# Shaping a nanobody against beta-hydroxyacyl-ACP dehydratase

The target is beta-hydroxyacyl-ACP dehydratase from Companilactobacillus, an enzyme of bacterial fatty acid synthesis. The site spans helix, strand and loop residues, many of them aromatic or proline. Our binder is a nanobody, which reaches this surface with its three binding loops (CDR1, CDR2 and CDR3) and part of its framework.

All structures and binding changes here are computed predictions, not laboratory observations.

Target sequence: MTTKPENLIPQRYPFEFIDKFVRVEAGVEASAIKLISINEWFFSQDNPNNLIVPRPFVIEMMAQTGVGAILSLHEGENLNVFFGGIRNAMFFKDIVPGDVLNITVKMKKIKGKVGLGSGIVLRNEVVICKADLIFIIEG

Starting nanobody: QVQLVETGGGLVQPGGSLRLSCTASGFGDGMMGRTWYRQAPGKQRELVAVIFKIFGYTNYTDSVRGRFTISRDNTKNMVYLQMNSLKPEDTAVYYCNVGGNRSWGQGTQVTVSS

Backbone model:
């Protein structure tokens, strides 16, 4: 299903880092799009020559996508899903203004209060980031 | 449930300093993003500073860059905001949060006036 992030995840302005959910399969997988604008919060006017998306924000984009996959299992419930950590993060290419990112998080395991996911970020079908993601589910 | 307690606010003269503290409980130690926000009267809540556990990365909104410093003490699960060279426009209720949390603490009032 295609949906606005506000319909599925709790993050709101100014910490909302994905533009659209393209596909959500409850508890299994979510895919999202992020368009990188020159006006993004994480670009500083004090460093105008360094317009590269900082790596932690790329991880946050994957994290918010994965939260969507988990929360879609629990529609109508008042649950919090937190991003608990990463493992095996690999960053292959810099991300710059004008890029369109396709973000996919596949859930490997959801056991009790812990979710384990695998995240991948693509630009033009080229892998630019991968990470294993840990989610904490609190009721 | 996640519980957030902000402390350290107060009344200070322009040019003064304050150090805010954030205690967060009810979640594991693996939280990636810890944040400070502020909300001035009649305005939307804005992001002020972020600290990520990975790489020790920090970032700030432009209006506070060079004046504010976010830091964390992982042994006490504390996050701090050192605010130097305070200006009247920094007057706001300051909130901390963690990624994915839907609720907010009470915040701590910072008032900068002569």
């Amino acid at each position: 299903m295609t949906t606005k992030p506000e319909n599925l995840i709790p993050q709101r302005y100014p910490f909302e880092f994905i533009d659209k959910f393209v596909r959500v399969e409850a508890g299994v997988e979510a895919s999202a799009i992020k368009l990188i604008s020159i006006n993004e919060w994480f670009f500083s006017q004090d460093n105008p020559n360094n317009l590269i998306v900082p790596r932690p924000f790329v991880i946050e984009m994957m994290a918010q996508t994965g939260v969507g996959a988990i929360l879609s299992l629990h529609e109508g419930e008042n649950l919090n899903v937190f991003f608990g950590g990463i493992r095996n993060a690999m960053f292959f290419k810099d991300i710059v203004p004008g890029d369109v990112l396709n973000i996919t998080v596949k859930m490997k395991k959801i056991k009790g209060k812990v979710g384990l996911g695998s995240g991948i970020v693509l630009r033009n079908e080229v892998v630019i980031c991968k990470a294993d993601l840990i989610f904490i589910i609190e009721g | 449930q996640v519980q957030l307690v902000e402390t350290g606010g107060g009344l200070v003269q322009p040019g003064g300093s304050l150090r805010l503290s954030c205690t967060a409980s009810g979640f594991g130690d693996g939280m990636m993003g810890r944040t400070w926000y502020r909300q001035a009267p009649g305005k939307q809540r804005e992001l002020v500073a972020v600290i990520f556990k990975i790489f020790g990365y920090t970032n700030y909104t432009d209006s506070v860059r060079g004046r504010f410093t976010i830091s964390r003490d992982n042994t006490k699960n504390m996050v701090y905001l050192q605010m130097n060279s305070l200006k009247p426009e920094d007057t706001a209720v300051y909130y901390c949060n963690v990624g994915g949390n839907r609720s907010w603490g009470q915040g701590t009032q910072v008032t900068v006036s002569s």

Numbering runs sequentially along each chain, without an antibody scheme. Every mutation is in the binder, and each trial builds on, and is compared with, the best design so far.

## Around the target's Phe82

Binder Met31 rests on target Phe82, while Gly99 grazes target Gln11, Val81 and Phe82. Is binding tighter or looser after Met31Lys/Gly99Tyr?

Result: Much looser, by prediction. No reliable pose emerges, so contacts cannot tell us whether the added charge or the added bulk matters more.

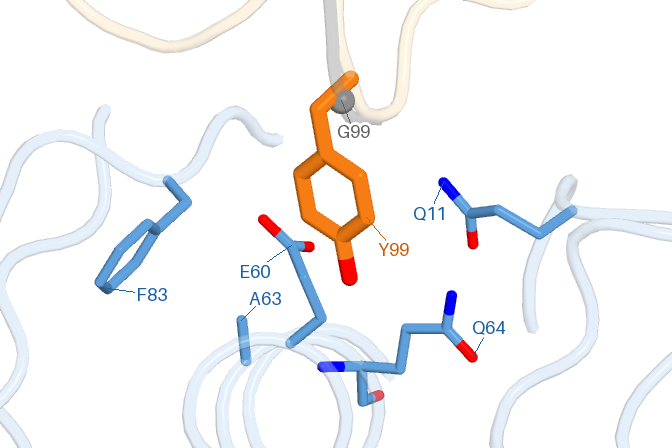
Gly99Tyr near target Gln11, Glu60 and Phe83, with the old side chain gray, the new one orange and target residues blue. Here and below, any dashes link polar atoms that lie close in one sampled model; a bond that most other predictions lack is treated as absent in the text.

## CDR2 and the target's helix

Binder Phe52 lies against target Pro56 and Phe57, and Asn59 against target Trp41. Would Phe52Trp/Asn59His bind more weakly or more strongly?

Result: Probably neither, as predicted binding is roughly equal. Trp52 adds target Phe15 and His59 adds target Phe42, but touching more residues brings no clear benefit. The starting design stays.

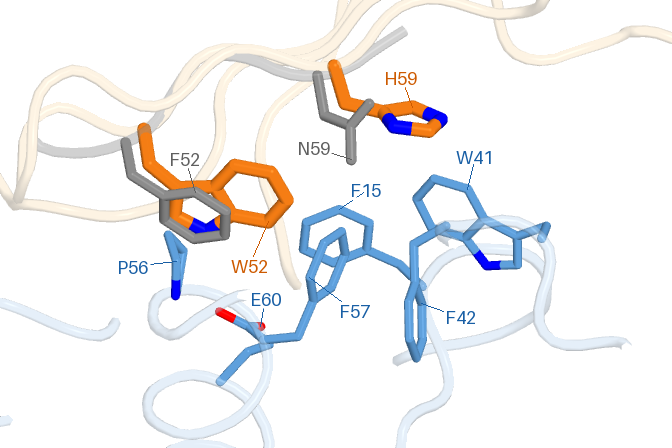
Phe52Trp/Asn59His with target Phe15, Trp41, Phe42, Pro56 and Phe57.

Binder Ile54 meets target Ile86, and Tyr57 covers target Pro54, Pro56 and Phe57. Does Ile54Pro/Tyr57Arg retain less affinity than the best design so far?

Result: Yes, it is predicted to retain far less. The variant cannot be placed with confidence. Proline may distort the loop, or arginine may be a poor substitute for a ring on this nonpolar patch.

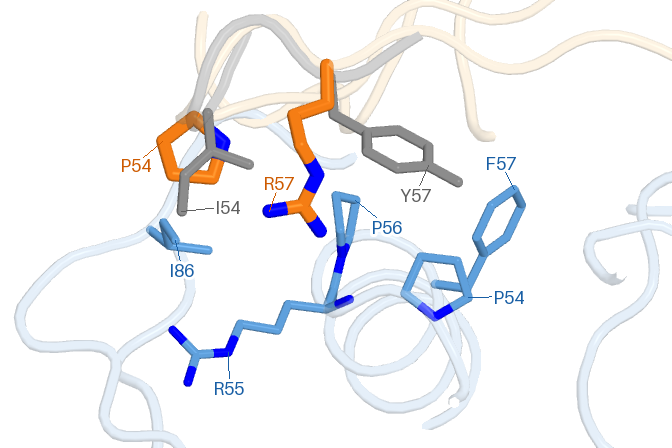
Ile54Pro/Tyr57Arg laid onto the earlier design's pose, beside target Pro54, Pro56, Phe57 and Ile86.

Binder Gly33, in CDR1, has no steady target contact, while Phe55 in CDR2 touches target Arg55 and Phe91. In which direction does Gly33Met/Phe55Trp push binding?

Result: Upward in the model, and both mutations carry forward. Met33 reaches target Phe15 and Glu60, while Trp55 keeps the old partners and adds target Pro56. Both larger side chains plausibly fill empty space, though their contributions cannot be separated.

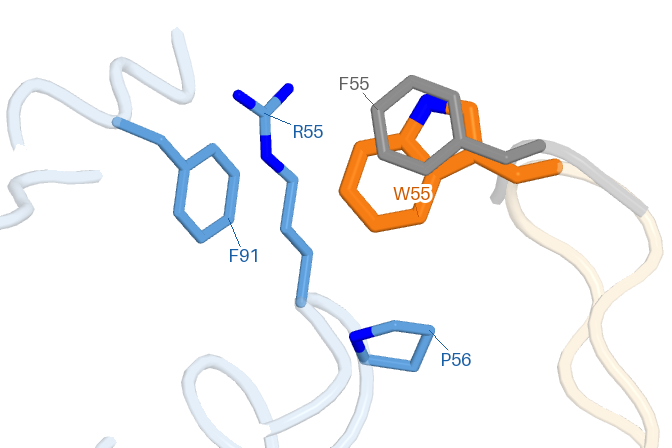
Phe55Trp with target Arg55, Pro56 and Phe91.

## The loops along the target's strands

Binder Phe27 now contacts target Phe82, Ile136 and Glu138, and Met32 lies along target Phe83, Gly84 and Gly85. Should we worry that Phe27Trp/Met32Asn might hurt binding?

Result: Yes, binding is predicted to worsen. Trp27 touches target Asn80 and Phe82, and Asn32 keeps only target Phe83. The larger ring may fit awkwardly, or the shorter, polar asparagine may cover the strand poorly.

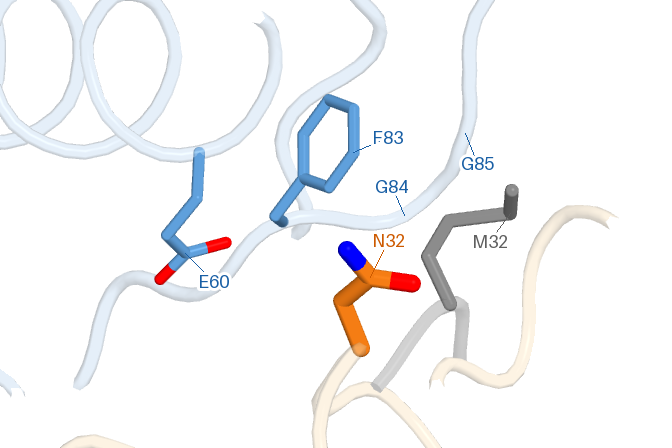
Met32Asn with target Glu60, Phe83, Gly84 and Gly85.

Binder Phe27 therefore remains against target Phe82, Ile136 and Glu138. Tighter or looser binding after Phe27Met alone?

Result: Much tighter, the model predicts, and Met27 is kept. It only brushes target Glu138, but binder Met32 gains a backbone-to-backbone hydrogen bond with target Phe83, and Met33 gains target Pro56 and Phe57. Removing a rigid ring may let CDR1 settle closer, so that the benefit appears further along the loop.

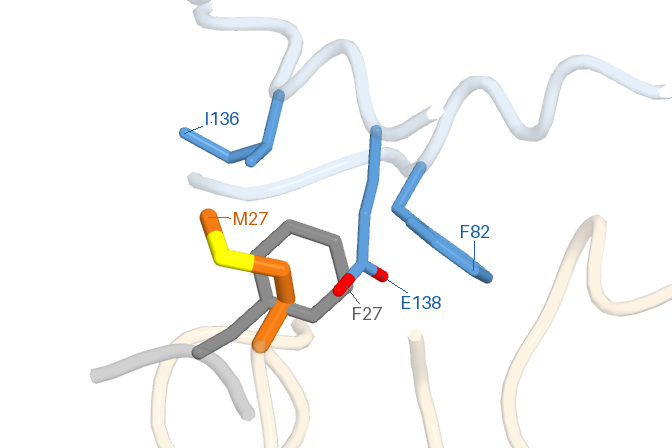
Phe27Met with target Phe82, Ile136 and Glu138.

Binder Gly30 skims target Phe83 and Gly84, and Phe52 sits on target Pro56. Would Gly30Thr/Phe52Trp be a weaker or a stronger binder?

Result: Most likely far weaker, with no dependable pose computed. Trp52 was tolerated earlier, which casts suspicion on Thr30, where the loop may need glycine's flexibility. However, the surrounding residues have changed since then, so either mutation could be responsible.

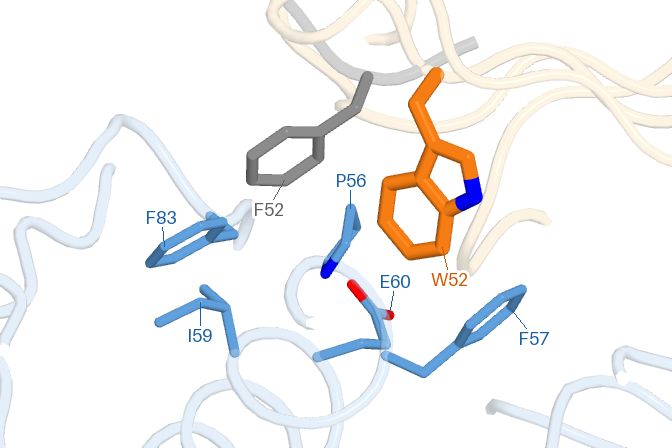
Phe52Trp with target Pro56, Phe57, Ile59 and Phe83.

Binder Met31 touches target Phe82 and Ile136. In CDR3, Gly100 makes only glancing contact with target Pro10, Gln11 and Asn80 through Phe82. Does Met31Ala/Gly100Tyr hold less affinity?

Result: No, it is predicted to hold more, and both mutations are kept. Ala31 only grazes target Phe83, while Tyr100 nestles against target Gln11, Val81 and Phe82. Binder Met27 also reaches Phe82. Trimming one loop and enlarging another may cover this target ring better, though neither change is tested alone.

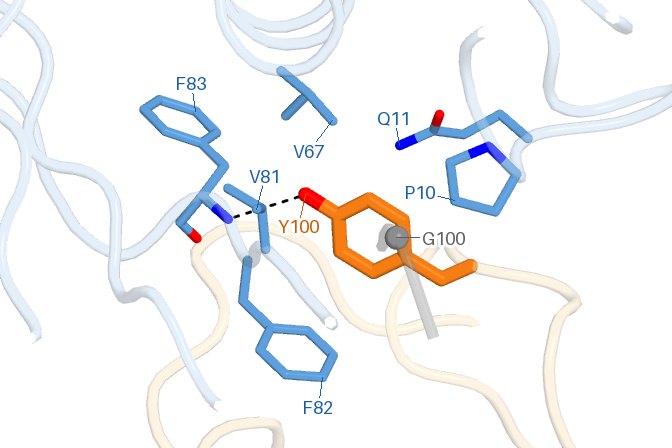
Gly100Tyr with target Pro10, Gln11, Val81 and Phe82.

## The patches at target Pro10 and Pro56

Binder Tyr57 still covers target Pro54, Pro56 and Phe57. In CDR3, Arg102 leans on target Pro10 and hydrogen-bonds to the backbone of target Leu79. Which way does Tyr57Trp/Arg102Lys move binding?

Result: Sharply downward, by prediction. Trp57 keeps the same partners, while Lys102 keeps target Pro10 but lacks the hydrogen bond. Binder Val50 loses target Phe57. These modest changes do not readily explain so large a drop.

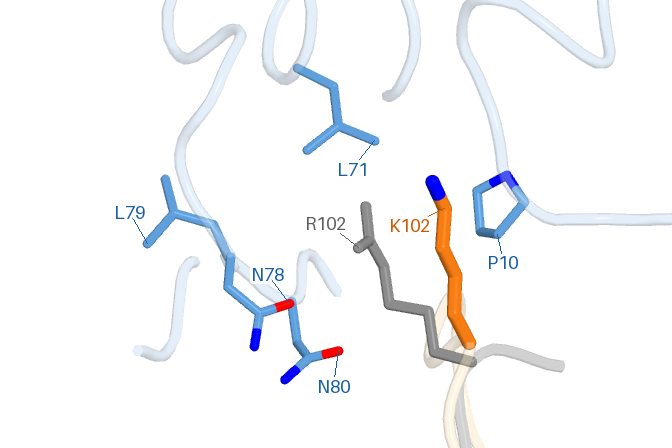
Arg102Lys with target Pro10, Leu71 and Leu79.

Binder Asn101 has no steady partner, and its neighbor Arg102 holds target Pro10 and Leu79. Is Asn101Arg/Arg102Asp cause for concern?

Result: Yes, predicted binding is far worse. Arg101 meets target Arg12, Asp102 scarcely reaches target Pro10, and binder Tyr100 loses target Gln11. Bringing positive charges together may be costly, and aspartate cannot replace arginine as a long hydrogen-bond donor.

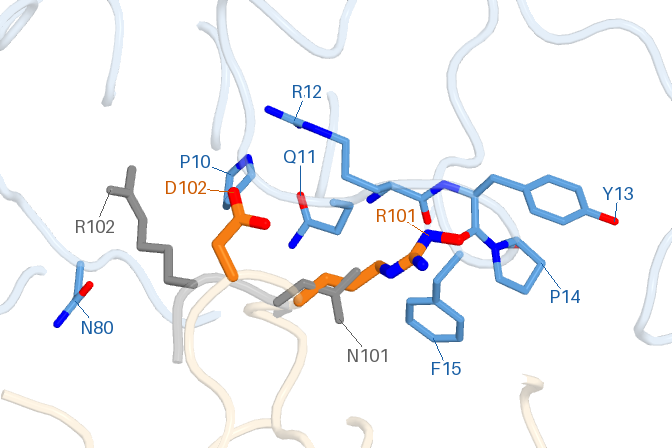
Asn101Arg/Arg102Asp with target Pro10, Gln11, Arg12 and Asn80.

Binder Met32 lies along target Phe83 through Gly85, its backbone bonded to that of Phe83. Does Met32Tyr make binding tighter or looser?

Result: Looser in the model. Tyr32 keeps the backbone bond, touches target Pro56, Ile59 and Phe83, and hydrogen-bonds to the Pro56 backbone. But it leaves the target's glycines, and binder Met33 loses target Pro56 and Phe57. The ring seems to win contacts at its neighbor's expense.

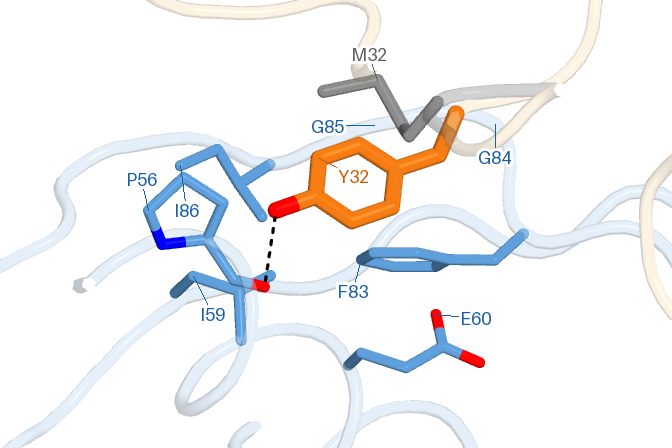
Met32Tyr with target Pro56, Ile59, Phe83, Gly84 and Gly85.

Binder Tyr57 spans target Pro54, Pro56 and Phe57, while Arg102 bridges target Pro10 and Leu79. Would Tyr57Ile/Arg102His weaken or strengthen binding?

Result: It is expected to weaken it greatly. There is no trustworthy pose to inspect, but isoleucine lacks tyrosine's flat face and histidine lacks arginine's reach, and either could matter.

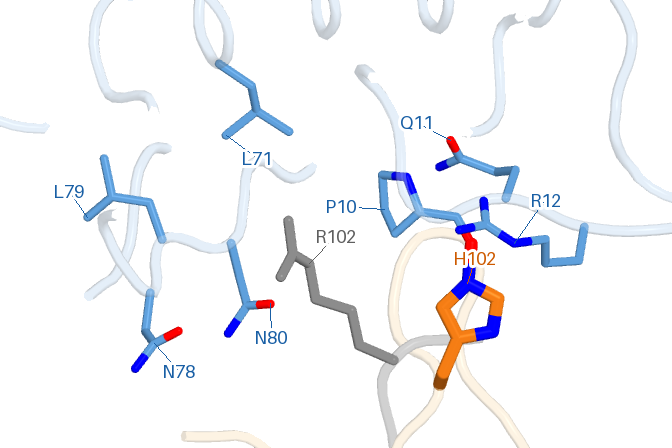
Arg102His with target Pro10, Gln11, Leu71 and Leu79.

## CDR2 and CDR3 against the target's loops

Binder Asn59 touches target Trp41 and hydrogen-bonds to the backbone of target Phe42, while Gly99 just reaches target Gln11. Where does Asn59Pro/Gly99Pro push binding?

Result: Far downward, the model predicts. Pro59 contacts target Trp41 and Phe57 but loses the hydrogen bond, and Pro99 meets target Phe15. Binder Leu47 also loses its backbone hydrogen bond to target Trp41. Proline cannot donate a hydrogen bond and restricts the backbone, which may disturb either loop.

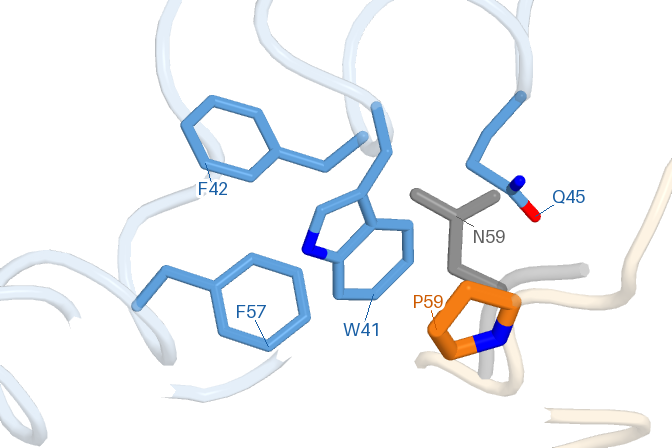
Asn59Pro with target Trp41, Phe42, Gln45 and Phe57.

Binder Arg102 rests on target Pro10 and bonds to the backbone of target Leu79. Should we worry about Arg102Lys by itself?

Result: No, it seems to leave predicted binding alone, and the best design so far keeps arginine. Lysine, also long and positive, preserves both interactions here. This points to Trp57, alone or combined with lysine, as the problem in Tyr57Trp/Arg102Lys.

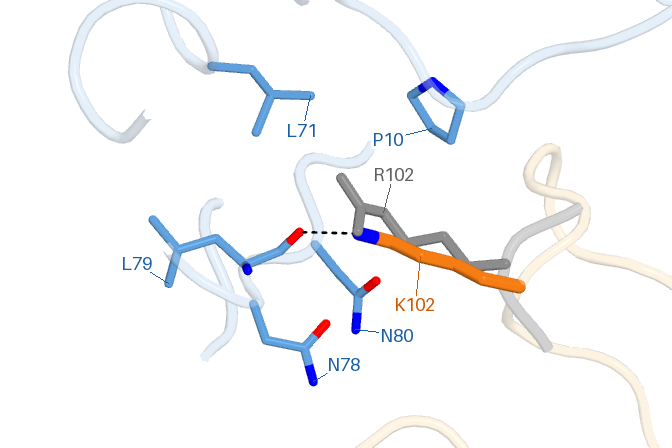
Arg102Lys with target Pro10, Asn78, Leu79 and Asn80.

Binder Trp55 now sits among target Arg55, Pro56, Ile59, Ile86, Ala89 and Phe91. Does Trp55Val retain less affinity?

Result: Yes, far less in the prediction. Val55 makes only faint contact with target Pro56. Although hydrophobic, valine appears much too small to fill this pocket.

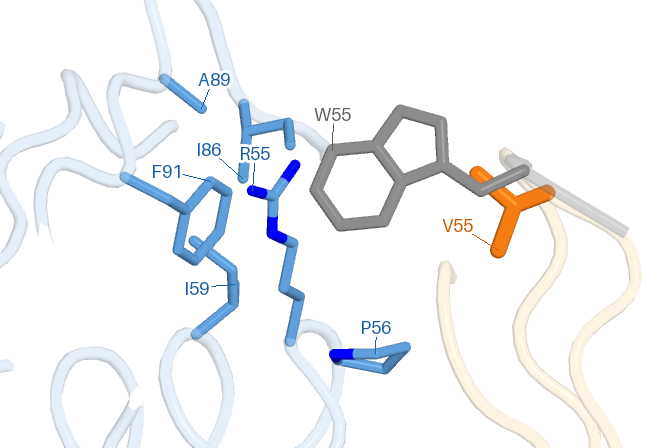
Trp55Val with target Arg55, Pro56, Ile59, Ile86, Ala89 and Phe91.

## The whole interface

The best design overall carries Phe27Met/Met31Ala/Gly33Met/Phe55Trp/Gly100Tyr. It is predicted to bind far better than the start, with a confidently modelled interface.

Final nanobody: QVQLVETGGGLVQPGGSLRLSCTASGMGDGAMMRTWYRQAPGKQRELVAVIFKIWGYTNYTDSVRGRFTISRDNTKNMVYLQMNSLKPEDTAVYYCNVGYNRSWGQGTQVTVSS

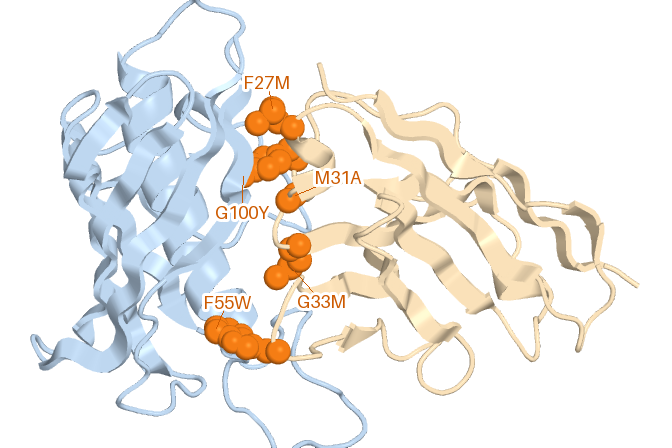
The final complex, with the target pale blue, the binder pale orange and side chains that differ from the start as orange spheres.

What does this target want? The predictions favor well-fitted coverage of its nonpolar patches. In CDR2, that means a large aromatic at 55 for the pocket by target Phe91, and tyrosine at 57 over target Pro54, Pro56 and Phe57. In CDR1, they favor flexible methionines: at 27 beside target Phe82, at 32 along the strand, with a backbone bond to target Phe83, and at 33 toward target Phe15 and the helix. Binder Tyr100, paired with a small residue at 31, also covers target Phe82.

For polar contacts, the predictions favor keeping binder Asn59 and a long, positive residue at 102, both bonding to the target's backbone. They argue against phenylalanine at 27, tyrosine at 32 and valine at 55. Paired mutations that put proline into the loops, or replace binder Gly30, Tyr57 or Gly99, all fare far worse in the model, though their individual effects are less certain.